# A minibinder against DNA polymerase III subunit chi

A phenylalanine on a loop marked the binding site on this target, the chi subunit of DNA polymerase III from a Gammaproteobacteria bacterium. A helical minibinder of 70 residues was edited against that site, and each mutant was made from and compared with the current lead, the best design up to that point. All structures and changes in binding described here were predictions, and none was measured.

Target sequence: MAVNNEKTKVDFYILSGGDESGYMRYTCRLTEKAYKLKHRIYIHVDNDVKAQQFDELLWTFSQGSFIPHERLNNGMPQSPVVIGYNDTAPEGYGLLINLSKVIPDFYDKFARVAEVVADEDTLRQTSREHFRFYREQGLTPNIHQISL

Starting binder: MSEVERKAIEYLKKNGADIYVELLKKLRKYVKDDETFEDWAKLAAREAENPEFYRKFLKQLDIKGIIKLK

Structure prediction before any mutation:
Amino acid sequence: MAVNNEKTKVDFYILSGGDESGYMRYTCRLTEKAYKLKHRIYIHVDNDVKAQQFDELLWTFSQGSFIPHERLNNGMPQSPVVIGYNDTAPEGYGLLINLSKVIPDFYDKFARVAEVVADEDTLRQTSREHFRFYREQGLTPNIHQISL
Amino acid sequence: MSEVERKAIEYLKKNGADIYVELLKKLRKYVKDDETFEDWAKLAAREAENPEFYRKFLKQLDIKGIIKLK
Repeated sequence: MAVNNEKTKVDFYILSGGDESGYMRYTCRLTEKAYKLKHRIYIHVDNDVKAQQFDELLWTFSQGSFIPHERLNNGMPQSPVVIGYNDTAPEGYGLLINLSKVIPDFYDKFARVAEVVADEDTLRQTSREHFRFYREQGLTPNIHQISL
Repeated sequence: MSEVERKAIEYLKKNGADIYVELLKKLRKYVKDDETFEDWAKLAAREAENPEFYRKFLKQLDIKGIIKLK
């Protein structure tokens, strides 16, 4: 039974000056900060390949980082950070970090959403579509401009 | 041995996860953040008899240089 009816808070992290690997590394740093603030985090990516890449990067992006994490599979996840690409979400996670070109339908089951988007010509359209979508849902995203 | 480490080891033993005690001790030397260390203890206890988790944990410690797999 869904019992939470508070509105989702949305933050946009608009990244410029980097490439996809830079965006993933920035997201790793964001994940680490959120984890140390005691969030339970679901990271949504485009596909299986991206999920594997992010899973591996989260282990290696920093020598001192030991964030427990796992990929979403058929079982119930145990880690404070979970990475997936499907249209399902794990229970008990309060922060969604979206790296996907698609906003997952379950976004509103999370107390907070962080959209990590590129400020590049070919990707700027997707960023605007995501922003418009949240506004159409009655939400007011906070904007963070990040230079990589 | 710190209080956090002692409590984590006791927690592992209570949950039948003795296999992870030595690995957790090695991890403590590199993970100084108490909350991260405690999360590893909880995860290890919940996965006490999961061979896939055990192998993944060892692999990550090897990648980080904490242990060496042969």

Residues below belong to the binder unless marked as the target's. In the starting model, L27, Y30, V31 and I66 gathered around the target's F66. On helix 3, E35 formed a salt bridge with target K38, T36 and D39 met target Y35, and W40 lay against target W59 and P68. On helix 4, Q60 rested on target W59, while K64 hydrogen-bonded to the backbone of target W59, S62 and S65.

## Helices 3 and 4 across the site

T36->V/R46->K was predicted to be neutral, and the starting design remained the current lead. Valine, similar in shape to threonine, kept the packing against target Y35. K46 lay more fully against target Q78 than the arginine had, with no evident benefit.

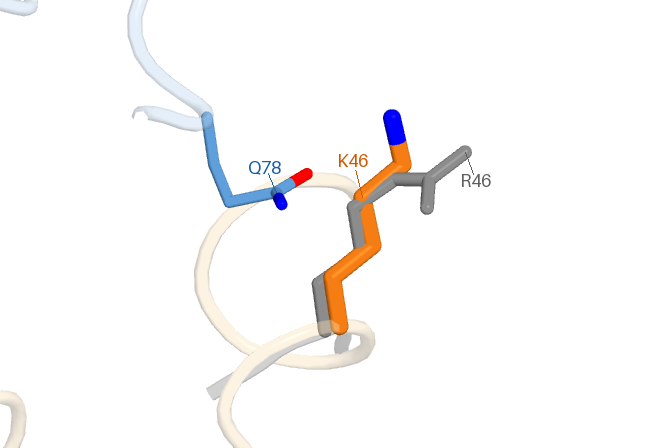
R46->K beside target Q78, with the old side chain in gray, the new one in orange and the target in blue. Dashes in these pictures mark polar contacts in a single prediction; the text follows the consensus of the predictions, so the two can differ.

K64->W was predicted to impair binding. The lysine had packed against target W59 and F66 while donating hydrogen bonds to the nearby backbone. An indole cannot reproduce that arrangement, which may explain why this mutant could not be placed reliably on the target.

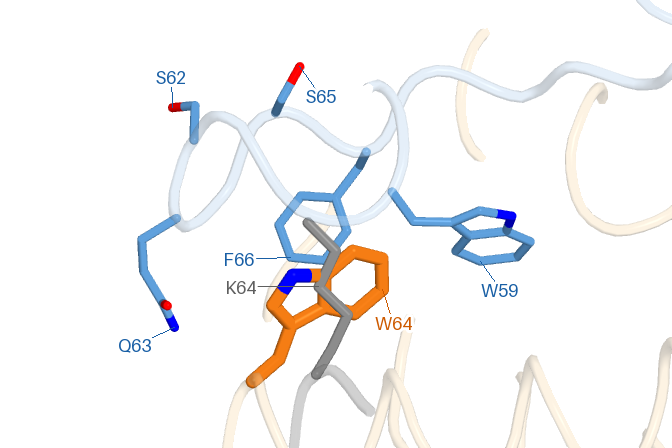
K64->W with target W59, S62, Q63, S65 and F66.

For L43->S, the predicted effect was negative. The leucine had only grazed target S79, yet the serine mutant had no dependable binding position. So light a contact did not explain the loss, although serine's lower preference for helices may have contributed.

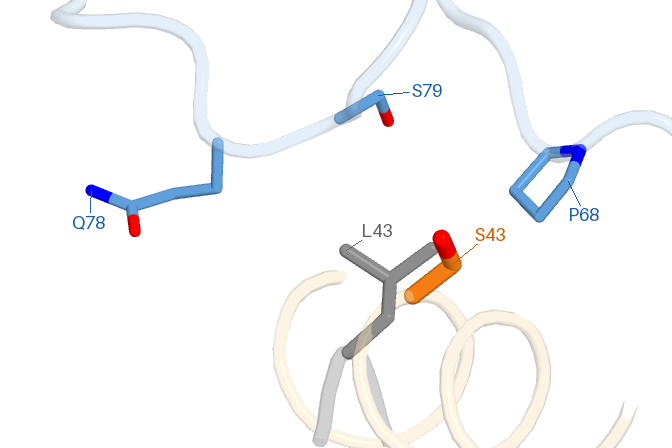
L43->S near target P68, Q78 and S79.

E35->P/K56->E was predicted to be deleterious, and its placement was uncertain. Proline removed the charge that had paired with target K38 and may have disturbed helix 3. K56 had brushed target D55 and W59, so a glutamate there could have been repelled by the aspartate. Either edit might have been responsible.

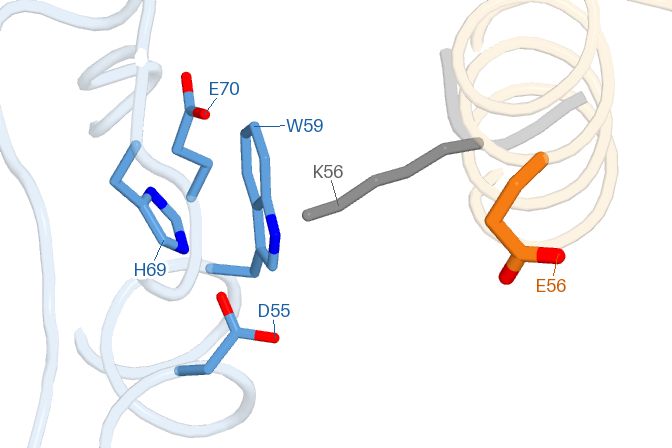
K56->E laid onto the earlier pose, near target D55, W59, H69 and E70.

Y30->F/L43->F/E47->K left predicted binding about the same and was not kept. F30 met target F66 as the tyrosine had, suggesting that the hydroxyl was dispensable. F43 reached target P68 and K47 came just within range of target E70, but these additions brought no net gain.

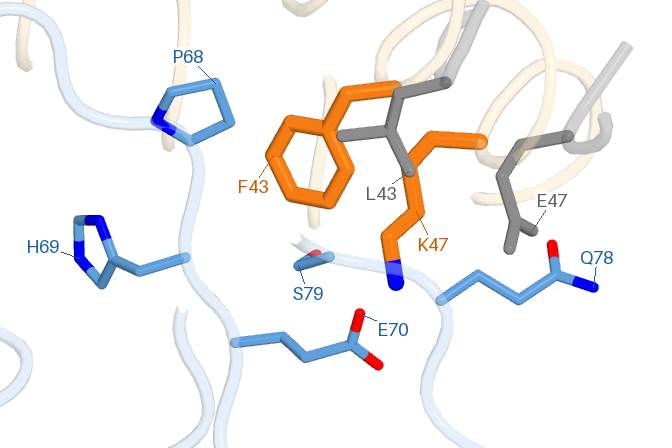
L43->F/E47->K with target P68, H69, E70, Q78 and S79.

The predicted effect of Y30->E/Q60->D was neutral, so the current lead stayed. Both acidic side chains retained their predecessors' partners, target F66 and W59 respectively. L43, F53 and K64 gained packing against target P68, W59 and Q63 in turn, while K64 lost its hydrogen bond to the backbone of target S62.

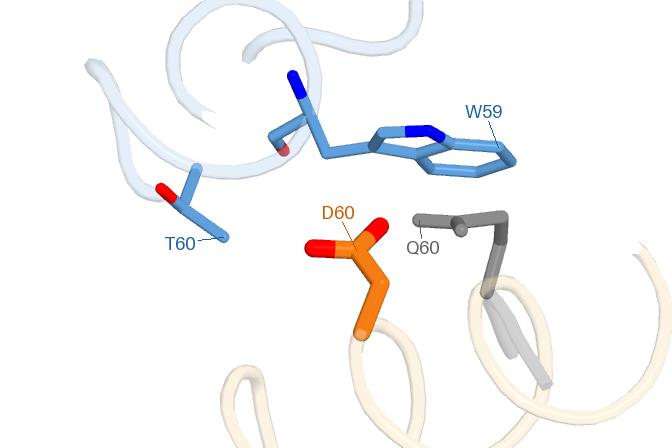
Q60->D beside target W59 and T60.

## Around the target's F66 and P68

With L27->Q/V31->L, the modelled interface deteriorated. Both original residues had lain against target F66, and the mutant found no well-defined position. A polar amide beside the ring, or a larger side chain in the binder's loop, may have spoiled that hydrophobic fit.

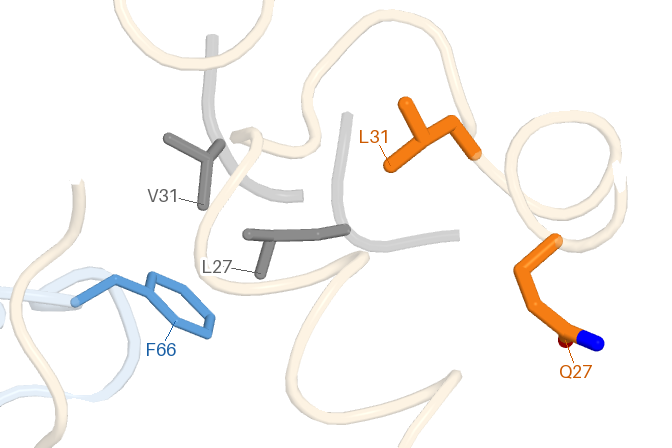
L27->Q/V31->L laid onto the earlier pose, around target F66.

E35->T/R46->V was predicted to impair binding. Threonine could not replace the salt bridge to target K38, whereas R46 had only skimmed target Q78. Both new residues are also beta-branched, which tends to be unfavorable in a helix, but the model was too uncertain to show their contacts.

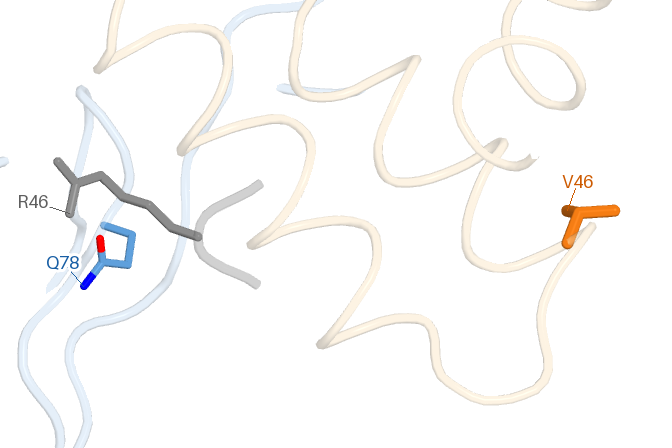
R46->V laid onto the earlier pose, beside target Q78.

L43->S/I66->Y had a negative predicted effect and gave no trustworthy pose. It replaced the leucine near target S79 and an isoleucine that had leaned on target F66. Because L43->S had been unfavorable alone, the tyrosine's own effect remained unclear.

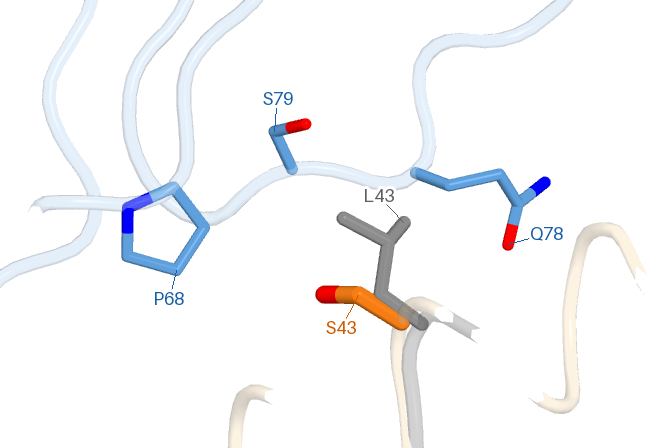
L43->S laid onto the earlier pose, near target P68, Q78 and S79.

D39->Y/L43->K was predicted to improve binding greatly and became the current lead. Position 39 gave up its hydrogen bond to target Y35, but the new ring reached target P80 as well as P68, and prolines make good packing partners for aromatic rings. K43 hydrogen-bonded to target Q78. The binder also shifted, bringing F57, Q60 and L61 onto target F66 as Y30 and I66 left it. The gain could not be assigned to either edit alone.

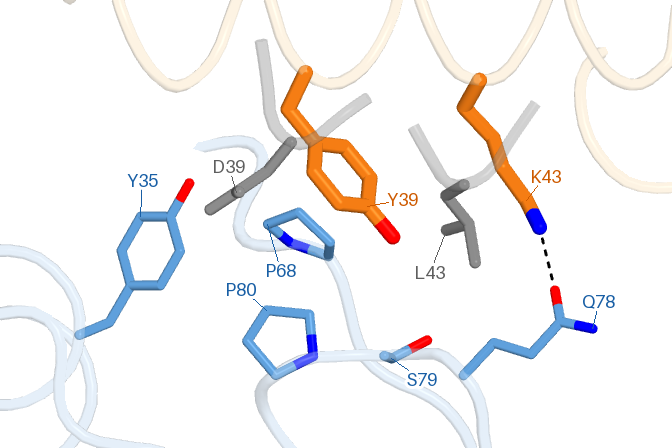
D39->Y/L43->K with target Y35, P68, Q78, S79 and P80.

## The target's stretch from W59 to F66

E47->D/F57->I/K64->E was predicted to be strongly deleterious, leaving no reliable pose. E47 had scarcely met target Q78, but F57 had packed against target F66, and K64 had bonded to the backbone of target W59, S62, Q63 and S65. Glutamate cannot donate those hydrogen bonds, which was plausibly part of the cost.

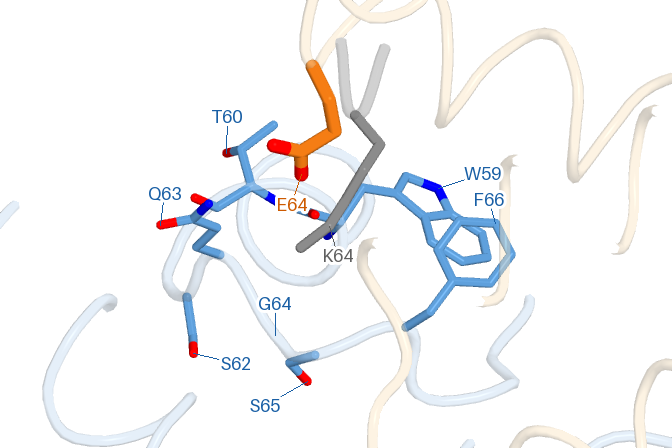
K64->E laid onto the earlier pose, with target W59, S62, Q63, S65 and F66.

The modelled interface of W40->L/I63->T deteriorated sharply. W40 had spanned target W59, F66 and P68 and hydrogen-bonded to the backbone of target F66, whereas the smaller leucine reached only target W59. T63 lost the isoleucine's contact with that tryptophan. The binder moved, parting K43 from target Q78 and replacing F57 and Q60 with Y30 and T36 at target F66.

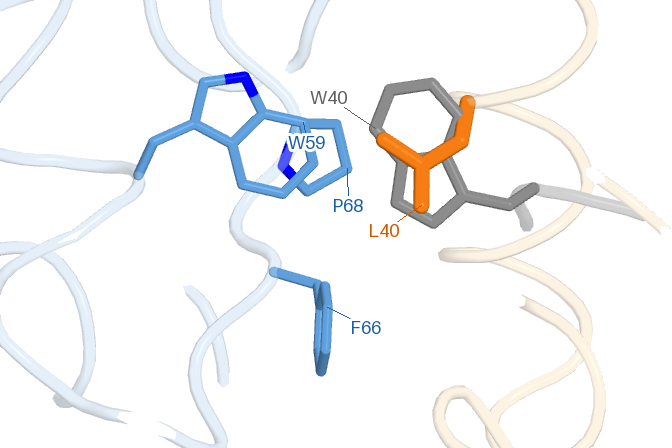
W40->L among target W59, F66 and P68.

For Q60->E/I63->F/K64->F, the predicted effect was strongly negative, and the binder's position was unresolved. Q60 and I63 had both lain against target W59. The mutant removed the lysine's backbone hydrogen bonds while adding a charge and bulky rings to the same face, so lost bonding and crowding were both possible causes.

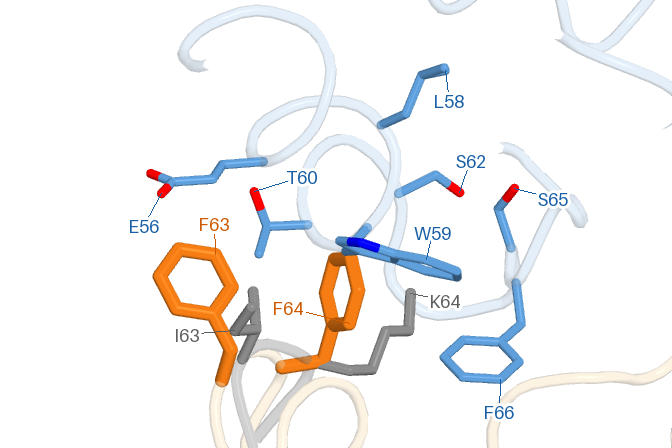
I63->F/K64->F laid onto the earlier pose, with target W59, T60, S62, S65 and F66.

V31->T/I63->V was predicted to be deleterious. T31 still met target F66, though with a more polar side chain, and V63 packed against target T60 instead of W59. Y30 and T36 again took the place of F57 and Q60 at target F66, perhaps an unfavorable exchange in this design.

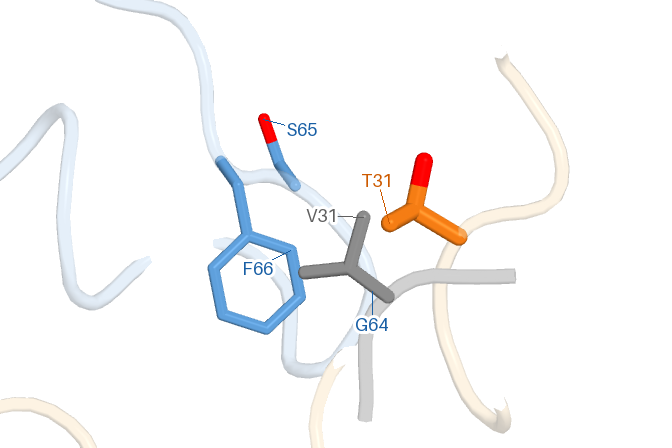
V31->T beside target G64, S65 and F66.

L27->H/K64->T was predicted to impair binding severely, and no convincing complex emerged. Both original side chains had touched target F66. Histidine made that patch more polar, and threonine was probably too short to reach the target backbone as the lysine had.

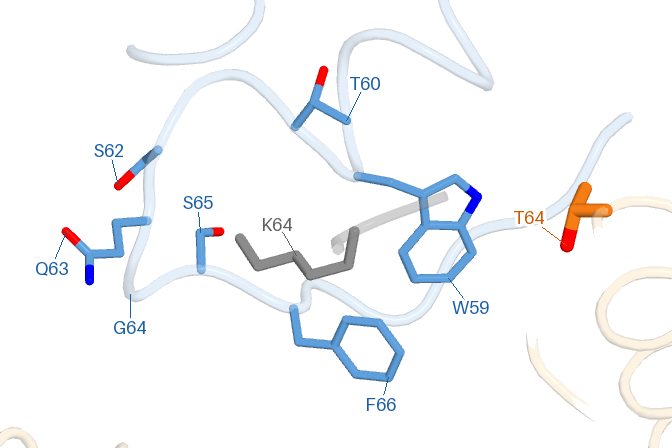
K64->T laid onto the earlier pose, with target W59, S62, Q63, S65 and F66.

## The flanks at the target's K38 and Q63

With V31->N/E35->W/K43->S, the modelled interface deteriorated greatly. N31 hardly reached target F66, W35 replaced the salt bridge to target K38 with packing, and S43 lost the hydrogen bond to target Q78. W40 and Q60 also left target F66 and I63 left target W59, although T36 and I66 moved onto the phenylalanine. No single cause could be separated out.

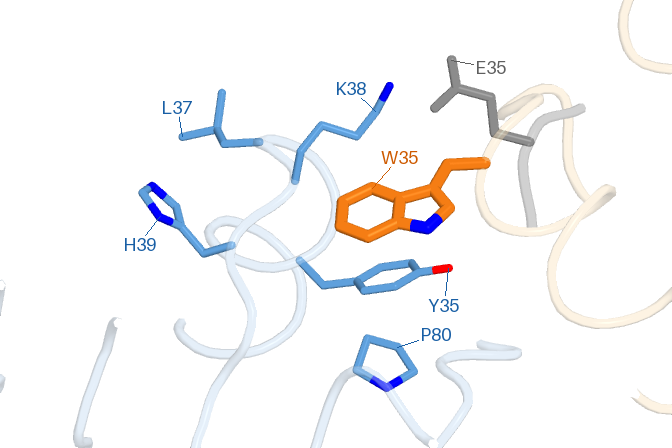
E35->W with target Y35, L37, K38, H39 and P80.

E35->Y was predicted to be beneficial and was carried into the current lead. The salt bridge disappeared, but the tyrosine lay against target Y35, K36 and K38, and T36 gained contact with target F66. Lysines offer long hydrocarbon stems as well as charges, so broader packing probably outweighed the lost ion pair. Tryptophan here had reached only target K38, albeit alongside other edits.

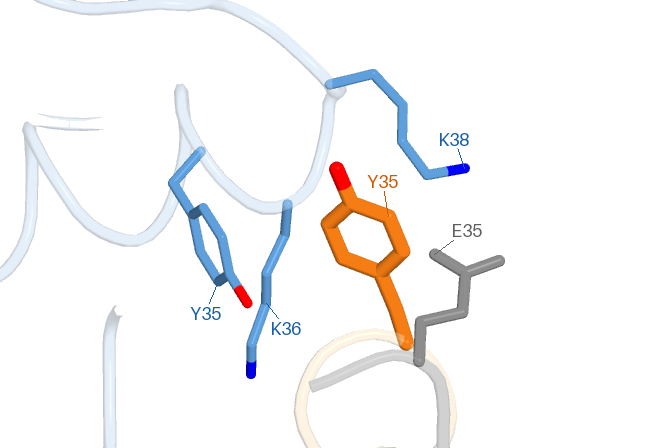
Binder E35->Y beside target Y35, K36 and K38.

W40->R/K43->L/K64->W had a positive predicted effect and became the current lead. R40 kept only the packing against target P68, L43 gave up the hydrogen bond to target Q78, and W64 lay against target S62 and Q63 without the lysine's backbone bonds. The binder shifted: Y30 returned to target F66, T36 reached target P68, and Y39 hydrogen-bonded to the target's own R40. D33 and Y35 left target K36, and L61 left target F66.

The contacts of the edited residues did not explain the gain. Since K64->W alone had been unfavorable in the starting design, its effect seemingly depended on the surrounding sequence and pose.

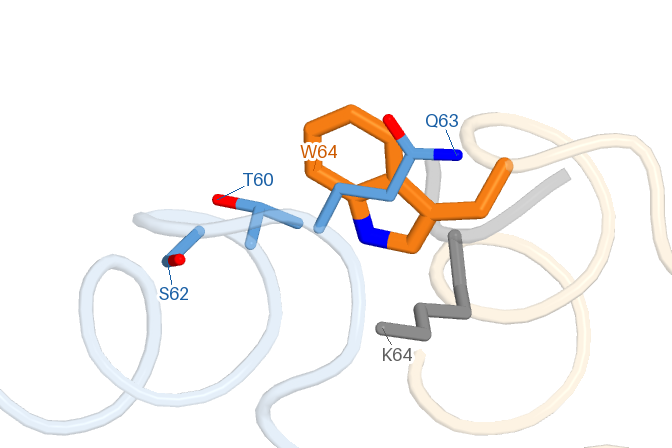
K64->W with target T60, S62 and Q63, the old binder laid onto the new pose.

Y35->E/F57->L was predicted to be highly deleterious, and the mutant could not be positioned with confidence. It removed the ring that had met target Y35 and K38, along with another that now rested on target W59. The result agreed with the earlier preference for tyrosine at position 35, though F57->L may have shared the cost.

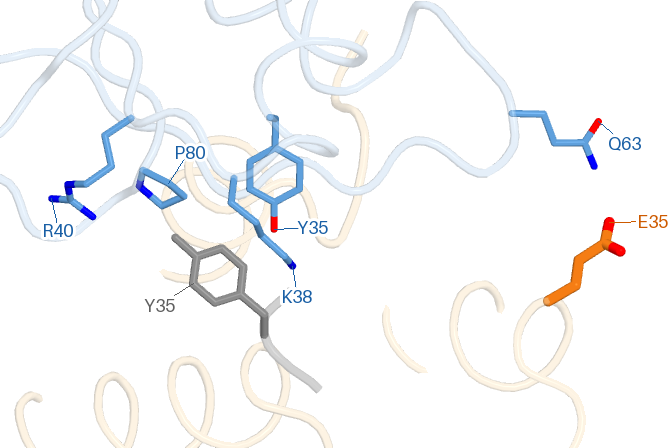
Binder Y35->E laid onto the earlier pose, with target Y35, K38 and R40.

## The whole interface

The best design overall carried E35->Y/D39->Y/W40->R/K64->W, with position 43 back at its original leucine. It was predicted to bind far better than the starting design, and its interface was modelled with confidence.

Final binder: MSEVERKAIEYLKKNGADIYVELLKKLRKYVKDDYTFEYRAKLAAREAENPEFYRKFLKQLDIWGIIKLK

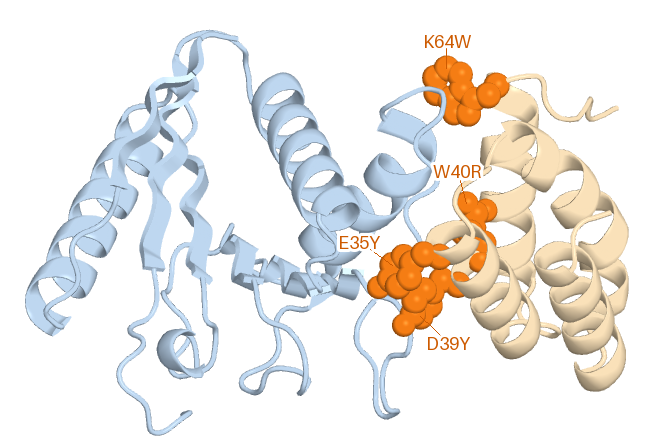
The final complex, with the target in pale blue, the binder in pale orange and side chains that differ from the start as orange spheres.

The predictions favored a binder that covered the target's aromatic rings with largely hydrophobic side chains. L27, Y30, V31 and I66 surrounded target F66, F53 and F57 lay against target W59, and Q60 touched both while bonding to the target backbone. Salt bridges completed the final model, joining D33, R46, R55 and K56 to target K38, E70, E56 and D55 respectively, though none was tested alone.

On helix 3, the predictions favored tyrosine at position 35, against target Y35 and K38, the only gain traced to a single edit. Tyrosine at position 39, over target P68 and P80, was part of the largest gain. Positions 40, 43 and 64 were best read as a set: designs with W40 favored a lysine at 64 bonded to the target backbone, while W64 was favored only in the company of R40, L43 and the new tyrosines.

Positions 30, 36 and 60 tolerated some change in the starting design. The predictions argued against serine at 43 and, on the weaker evidence of combined edits, against polar residues at 27 and 31, aliphatic replacements for W40 or F57, and glutamate, threonine or phenylalanine at 64.